The target was large ribosomal subunit protein uL22 from Bdellovibrio bacteriovorus: MEVKASLKYARVGAQKARLVADLVRGKDVNEAVKTLTFLNKKTAGMVKKLIESAVANAEYKKVMDVDSLYVKAIWVDQGPVLKRFRPRAQGRAFGVRKKTSHINVVLEEK

The starting binder was a nanobody, numbered sequentially along its chain: QVQLQESGGGLVQAGGSLRLSCAASGRTDSARLMGWFRQAPGKEREFVAAVYLVLPRTYYADSVKGRFTISRDNAKNTVFLQMNSLKPEDTAVYYCAGIRPRYRDLSEARVLYWGKGTQVTVSS

Predicted starting complex, target first:
């Protein structure tokens, strides 16, 4: 029995997000959240909240044992690049690219 | 071995408040939640509230929802029970417990270790 969650348009590049995703793949949800909490990174906080959202979905359904859930799959798709402009001291606008990504998680009962 | 030390019990008038604390020492790796049970004289011990040690989730018995709040301080391995709007029916010995639930079963059959209990008495 599986539960899924996604964080779309996360303000993080896919490469950075994949490094964090790799740390928790295959772990039970308690260990995954613990690992991400001690990492003390913004991207880890995003993945932590995503896993917590998936756990909440599983608990709401009341047909799954939350304490036996593990990260069956987690993957990152590249999202669109957002374009922003910043003023410069010389009076010219400067284009800034903001990478986004989509982070997906699947939890399963062991 | 895990030891649980409760504090904060006492006598209070109806409508009043108390805050219970439970400090855990030793390894609590087996339990996923810490929480509180209570036993009134002549009654069976009943679940009150619990909080996960890692996940941001809490559970409450229906009889205390909206009046009691459970919280944790993981740095101190301590769980708190804030009890507001106390009623004479809340009079009981309150036991801290380490719980390993299964399929949302939080009954005392799932309790791994107990505290010694602290008396809470609510006078009318």

All structures and outcomes were computed, with the effect of each substitution inferred from a predicted interface and never measured.

In the V54I mutant, the binder's predicted hold on the target was essentially unchanged. V54, in the binder's CDR2, rested against N30, V33 and K34 on a target helix, and isoleucine touched the same residues. Its extra carbon apparently fitted without adding anything useful. The starting design remained the reference, the design on which each new mutant was built and against which it was judged.

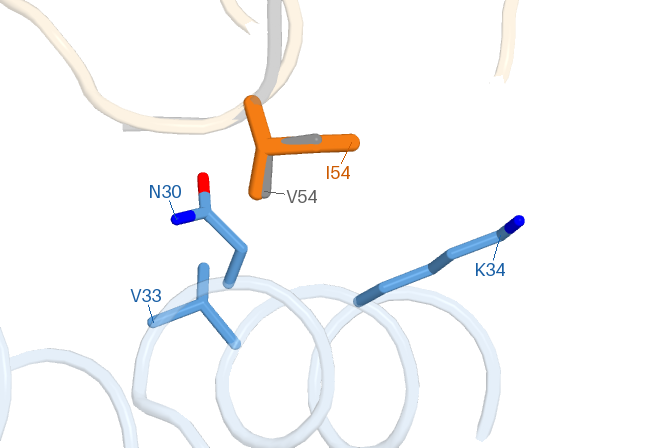
V54I beside target N30, V33 and K34, with the old side chain gray, the new one orange and target residues blue. Each close-up shows one of several predicted models, with close polar atoms joined by dashes; the discussion ignores those that don't recur across predictions.

When Y52R was made, predicted recognition of the target deteriorated. Y52, also in CDR2, had lain against target D67 and formed a hydrogen bond with it. Arginine might seem a natural partner for aspartate, but this mutant could not be placed reliably on the target. A complementary charge was apparently no replacement for the tyrosine, which was kept.

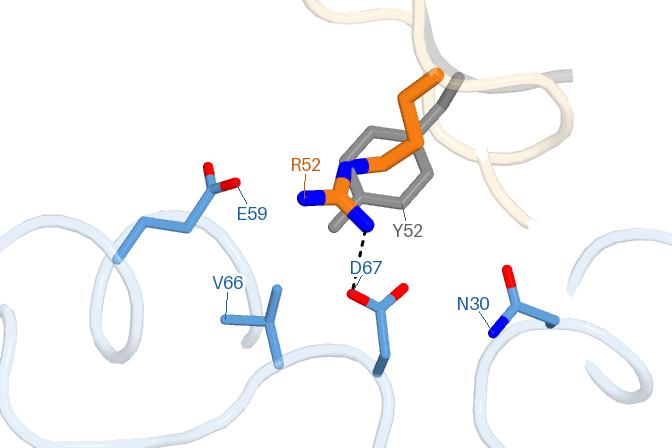
Y52R with target N30, E59, V66 and D67.

T28I gave no appreciable change in predicted binding. Neither threonine nor isoleucine at this CDR1 position made a lasting contact with the target, so the added hydrophobic surface presumably had nothing to meet. The reference kept T28.

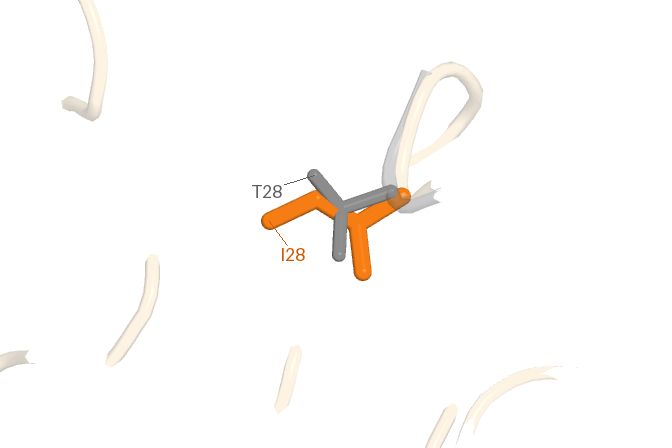
T28I, with no target residue near enough to be drawn.

Y52L lowered the binder's predicted affinity. Leucine offered hydrophobic bulk but lacked the ring and hydroxyl that tyrosine had presented to target D67, and no dependable binding arrangement emerged. Bulk alone seemed insufficient here, and the substitution was dropped.

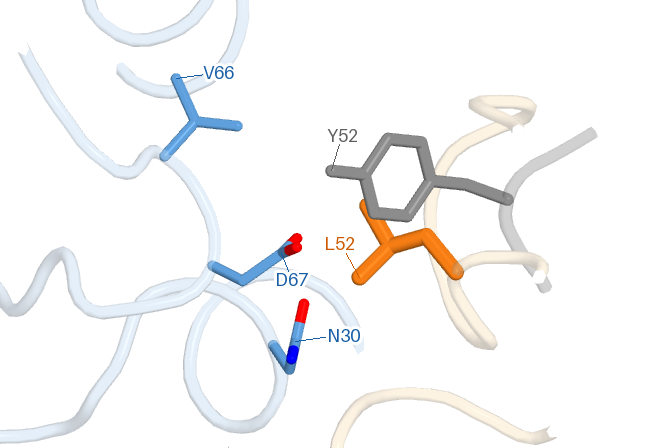
Y52L with target N30, V66 and D67.

The P101R mutant's modelled grip on the target was much tighter than before. In CDR3, arginine leaned on target D67 as proline had, and the contacts changed elsewhere. Binder R32 gained salt bridges to target E31 and D67, and binder Y52 reached target V66, although binder R104 lost its salt bridge to target E59. Removing proline's backbone constraint, or adding positive charge near an acidic surface, may have let the loops settle better. This mutant became the reference.

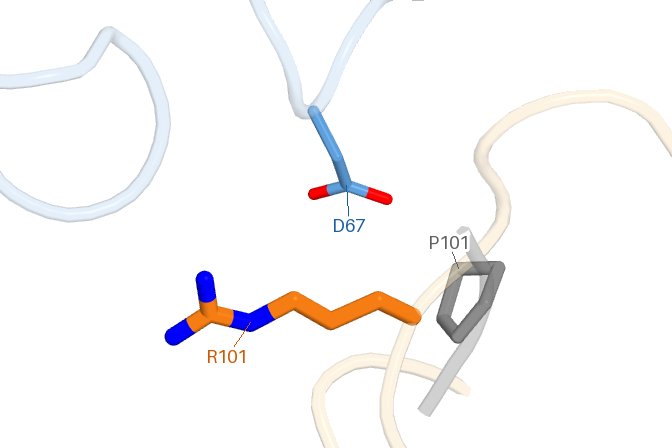
P101R beside target D67, with the old binder laid onto the new pose.

With V54I on this new background, the computed hold on the target was again about the same. Isoleucine kept target V33 and K34 but gave up N30, which the neighbouring binder residue L55 picked up. This looked like an even trade, and valine stayed.

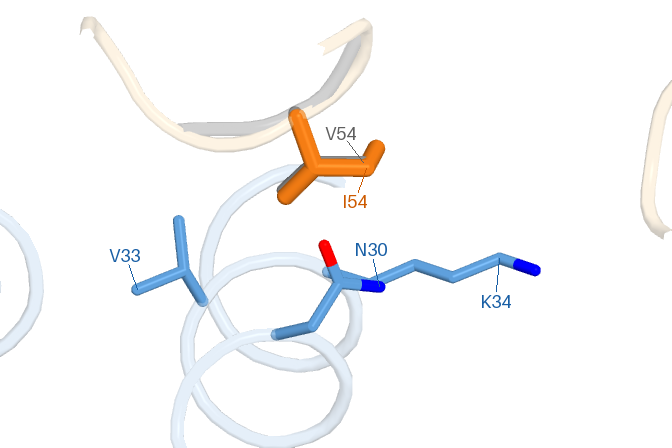
V54I with target N30, V33 and K34.

When R32K was introduced, modelled recognition deteriorated sharply. In CDR1, R32 had formed salt bridges with target D28, E31 and D67 while lying against N30. Lysine only grazed N30 and D67, and a new contact between binder L55 and target N30 did not compensate. Since the charge was conserved, the likely difference was arginine's broad guanidinium group, which can engage several carboxylates at once. R32 was retained.

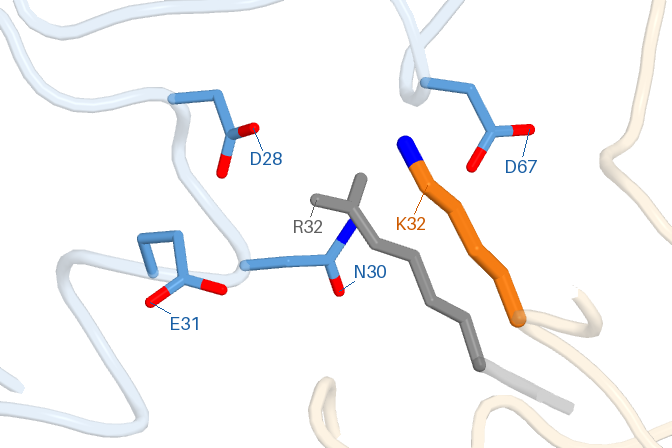
R32K among target D28, N30, E31 and D67.

V54N produced a far worse binder in the prediction. Valine's contacts with target N30, V33 and K34 gave way to an uncertain placement of the whole nanobody. Asparagine is close to valine in size, so its polar amide was probably a poor match for V33 and the hydrocarbon stretch of K34. The mutant was set aside.

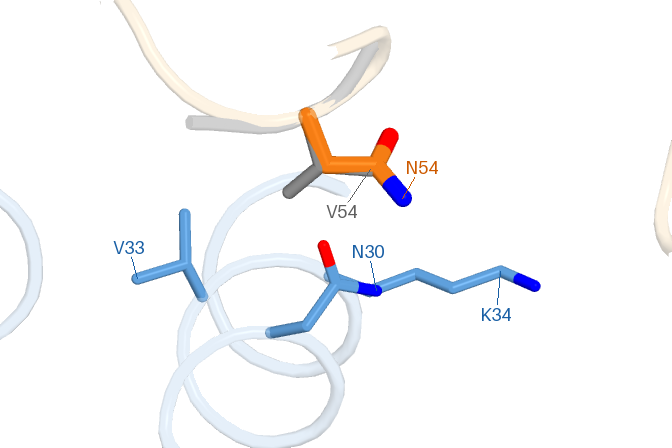
V54N near target N30, V33 and K34, with the mutant laid onto the earlier design's pose.

Y103R left predicted affinity about where it was. The CDR3 tyrosine had only brushed target D65, D67 and S68, whereas arginine formed a hydrogen bond to D65 through its backbone. Binder R104 gained a salt bridge to target E59 and a contact with K62. However, binder R32, R101 and R102 lost their links to target E31, D67 and E59, respectively. Gains and losses seemed to cancel, and the reference stood.

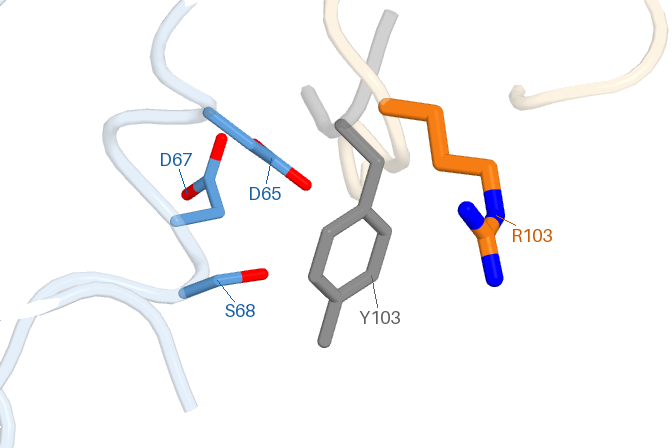
Y103R with target D65, D67 and S68.

The Y52P mutant's predicted grip was far looser than before. Tyrosine had been touching target V66 and D67 and hydrogen bonding to the latter, and with proline no convincing complex was found. Proline removed both ring and hydroxyl and may also have distorted CDR2. It was not carried forward.

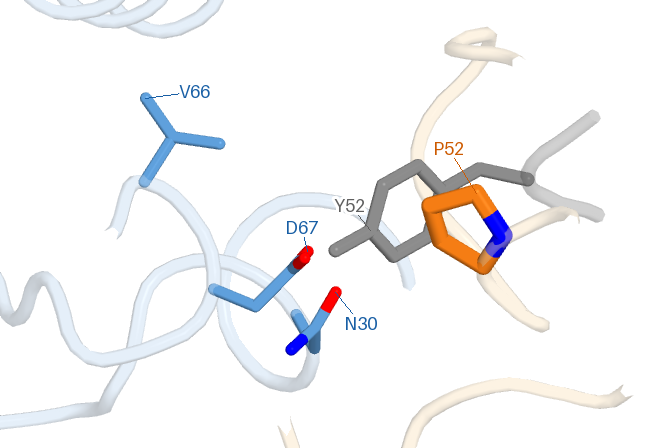
Y52P with target N30, V66 and D67.

In the V54F mutant, the binder's hold was computed to be weaker. Phenylalanine kept target K34 and reached F38, but left N30 and V33. Binder R32, Y52 and R57 also lost contact with target E31, V66 and V55, respectively. The ring was probably too large for the place that valine and isoleucine fitted, and V54 was kept.

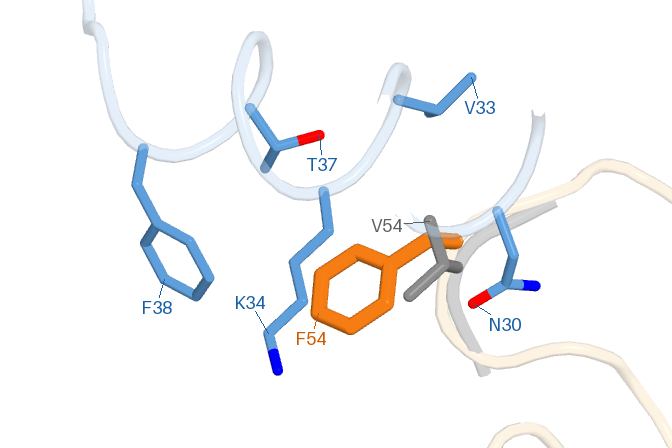
V54F with target N30, V33, K34, T37 and F38.

When R57E was made, predicted recognition fell steeply. In CDR2, R57 had lain along target V55, A56 and E59 and formed a salt bridge with E59. The glutamate mutant had no well-defined position on the target, plausibly because it brought a negative charge up to another carboxylate. The reference was unchanged.

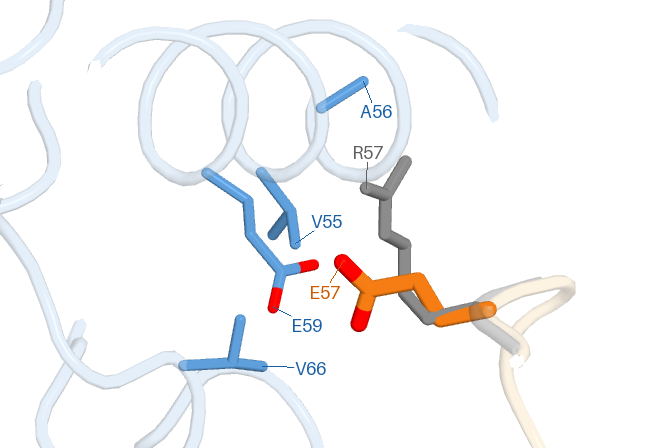
R57E near target V55, A56, E59 and V66, with the mutant laid onto the earlier design's pose.

R102K made for a worse binder in the model. R102, in CDR3, had a salt bridge to target E59 and a hydrogen bond from its own backbone to D67. Lysine kept neither and merely skimmed D65. As at binder position 32, charge seemed insufficient without arginine's reach and shape, so arginine stayed.

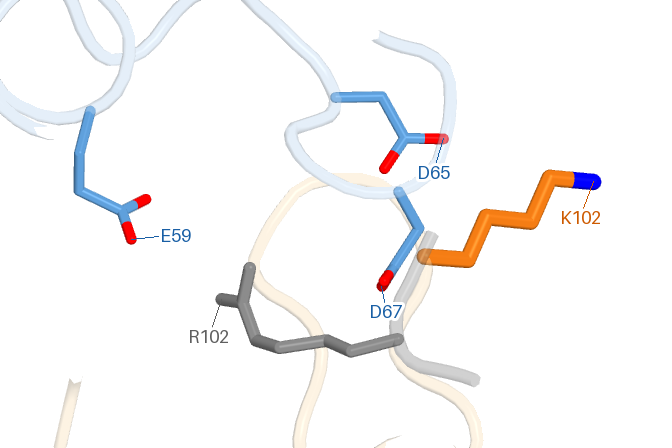
R102K with target E59, D65 and D67.

R102L lowered predicted affinity greatly. Leucine lost both of arginine's polar links and retained only a glancing contact with target D67. Binder R101 gained a salt bridge to target D65, but binder R32 lost those to E31 and D67, and binder R57 left target V55. The larger penalty than with lysine suggested that positive charge had some value here in itself. This substitution was also dropped.

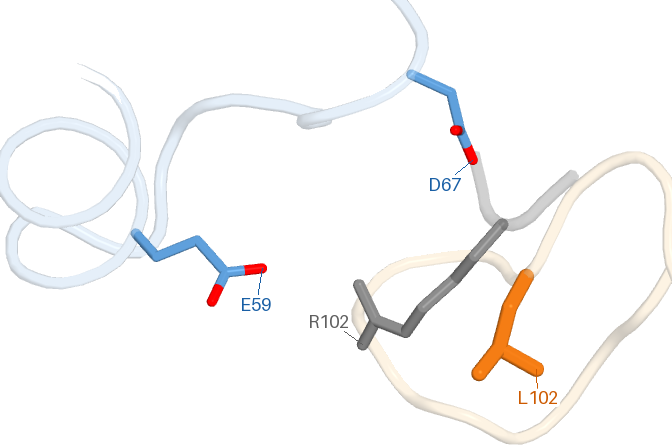
R102L with target E59 and D67.

The Y103N mutant's grip was predicted to be tighter than before. In place of tyrosine's faint contacts, asparagine made a backbone hydrogen bond to D65 in a target loop. Binder R101 and R104 both gained salt bridges to target E59, and R104 bonded to the backbone of target K62. Contacts lost were those of binder R32 with target E31, Y52 with V66, and R101 with D67.

Arginine at 103 had made the same backbone bond without a net benefit, so that bond alone could not explain the gain. The smaller, neutral side chain may have let the neighbouring arginines find better positions. The mutant, carrying P101R+Y103N, became the reference.

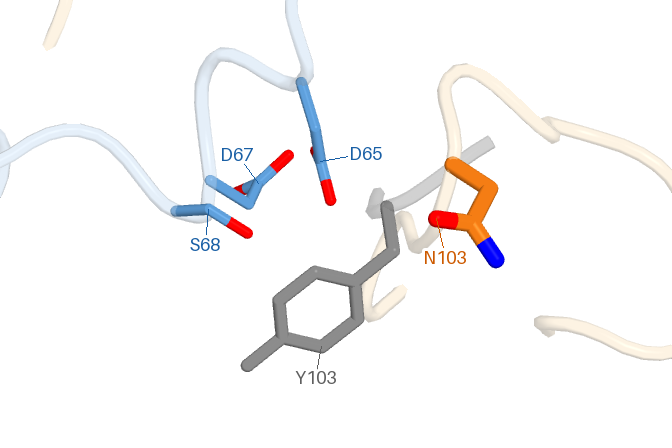
Y103N with target D65, D67 and S68.

With V54F on that reference, the predicted hold was once more weaker. The ring again traded target N30 and V33 for F38 while keeping K34. This time binder R104 lost its bond to the backbone of target K62 and its contacts with V63 and M64. A bulky residue in CDR2 thus appeared able to unsettle CDR3 as well, and valine remained.

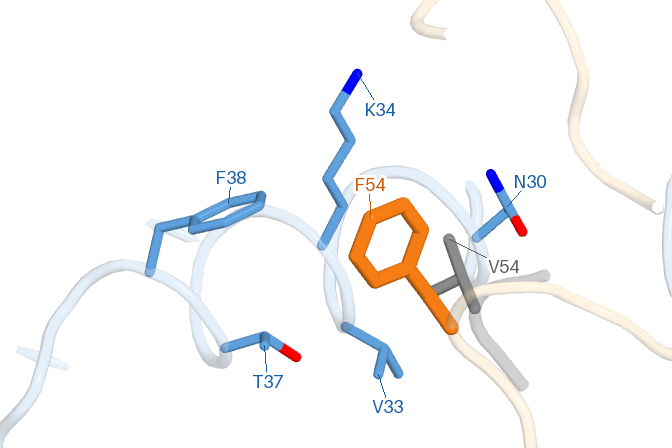
V54F beside target N30, V33, K34, T37 and F38.

When R57L was introduced, predicted recognition improved. Leucine still rested against target E59, although it could not form arginine's salt bridge. Binder R104 gained a hydrogen bond to the backbone of target M64 and lost contact with V63. With binder R101 and R104 already paired with E59, the charge at 57 may have been dispensable. A neutral side chain could cover the helix without the repulsion inferred for glutamate. R57L was added to the reference.

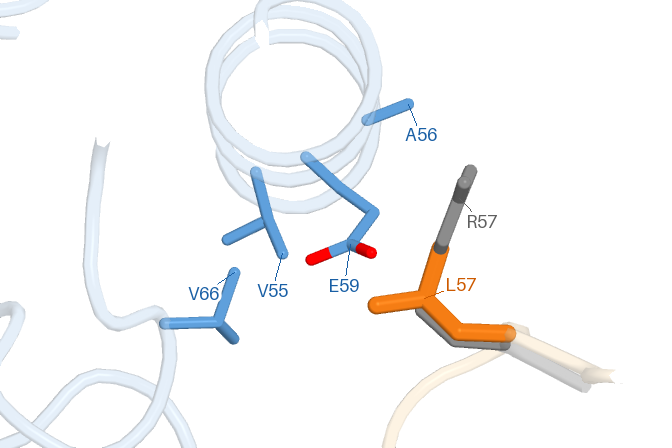
R57L with target V55, A56, E59 and V66.

Y52F yielded a much worse binder by prediction. Phenylalanine lay against target V66 and D67 but could not hydrogen bond to D67. The salt bridge to D67 passed from binder R32 to R101, and binder R104 lost its side-on contact with target M64. Since only the hydroxyl had been removed, its bond probably helped organise the interface, consistent with the losses for arginine, leucine and proline at this position. Tyrosine was kept.

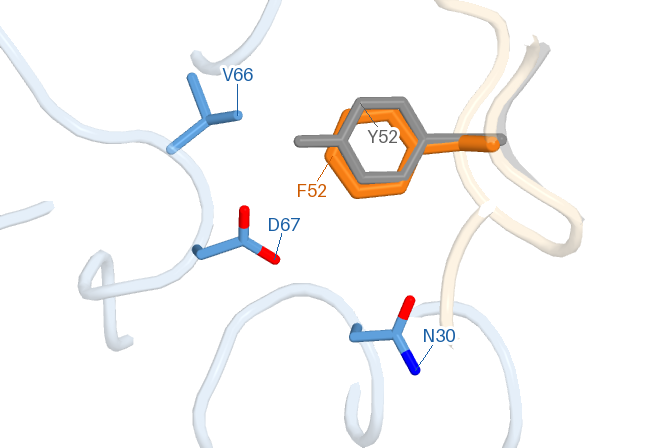
Y52F with target N30, V66 and D67.

The best design overall carried R57L+P101R+Y103N, and it was predicted to bind far better than the starting nanobody, with a confidently modelled interface: QVQLQESGGGLVQAGGSLRLSCAASGRTDSARLMGWFRQAPGKEREFVAAVYLVLPLTYYADSVKGRFTISRDNAKNTVFLQMNSLKPEDTAVYYCAGIRRRNRDLSEARVLYWGKGTQVTVSS

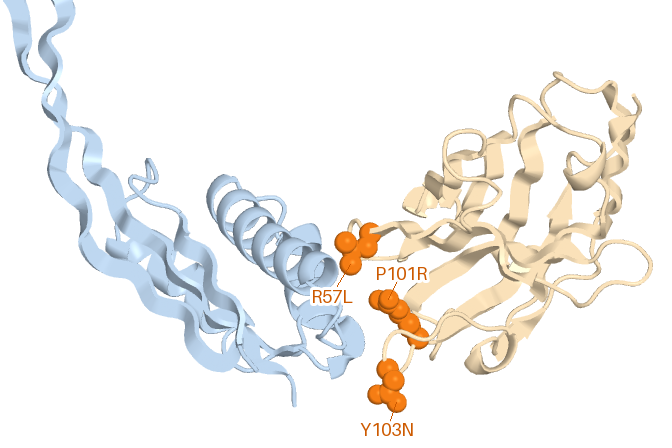
The final complex, with the target pale blue, the binder pale orange and the side chains that differ from the start as orange spheres.

The predictions favored a binder that met this target's acidic residues with particular side chains. Target D67 was best served by tyrosine at binder position 52, hydroxyl included, and by arginine at 32, which also bridged to target D28. Target E59 was engaged by binder R101 and R104 and by the untested Y59. Arginine was also preferred at 102 when tested, although it had no steady contact in the final design.

The target helix around V33 favored a modest branched hydrophobic residue, valine or isoleucine, at binder position 54, alongside binder L55, while binder P56 rested on target E52. Once CDR3 supplied the charge for target E59, leucine was preferred at binder position 57. Asparagine at 103 suited the target loop from K62 to D65, where binder R104 made hydrogen bonds to the backbone.

The predictions argued against lysine in place of arginine at binder positions 32 and 102, leucine at 102, a polar amide or large ring at 54, a negative charge at 57, and every replacement tried for Y52.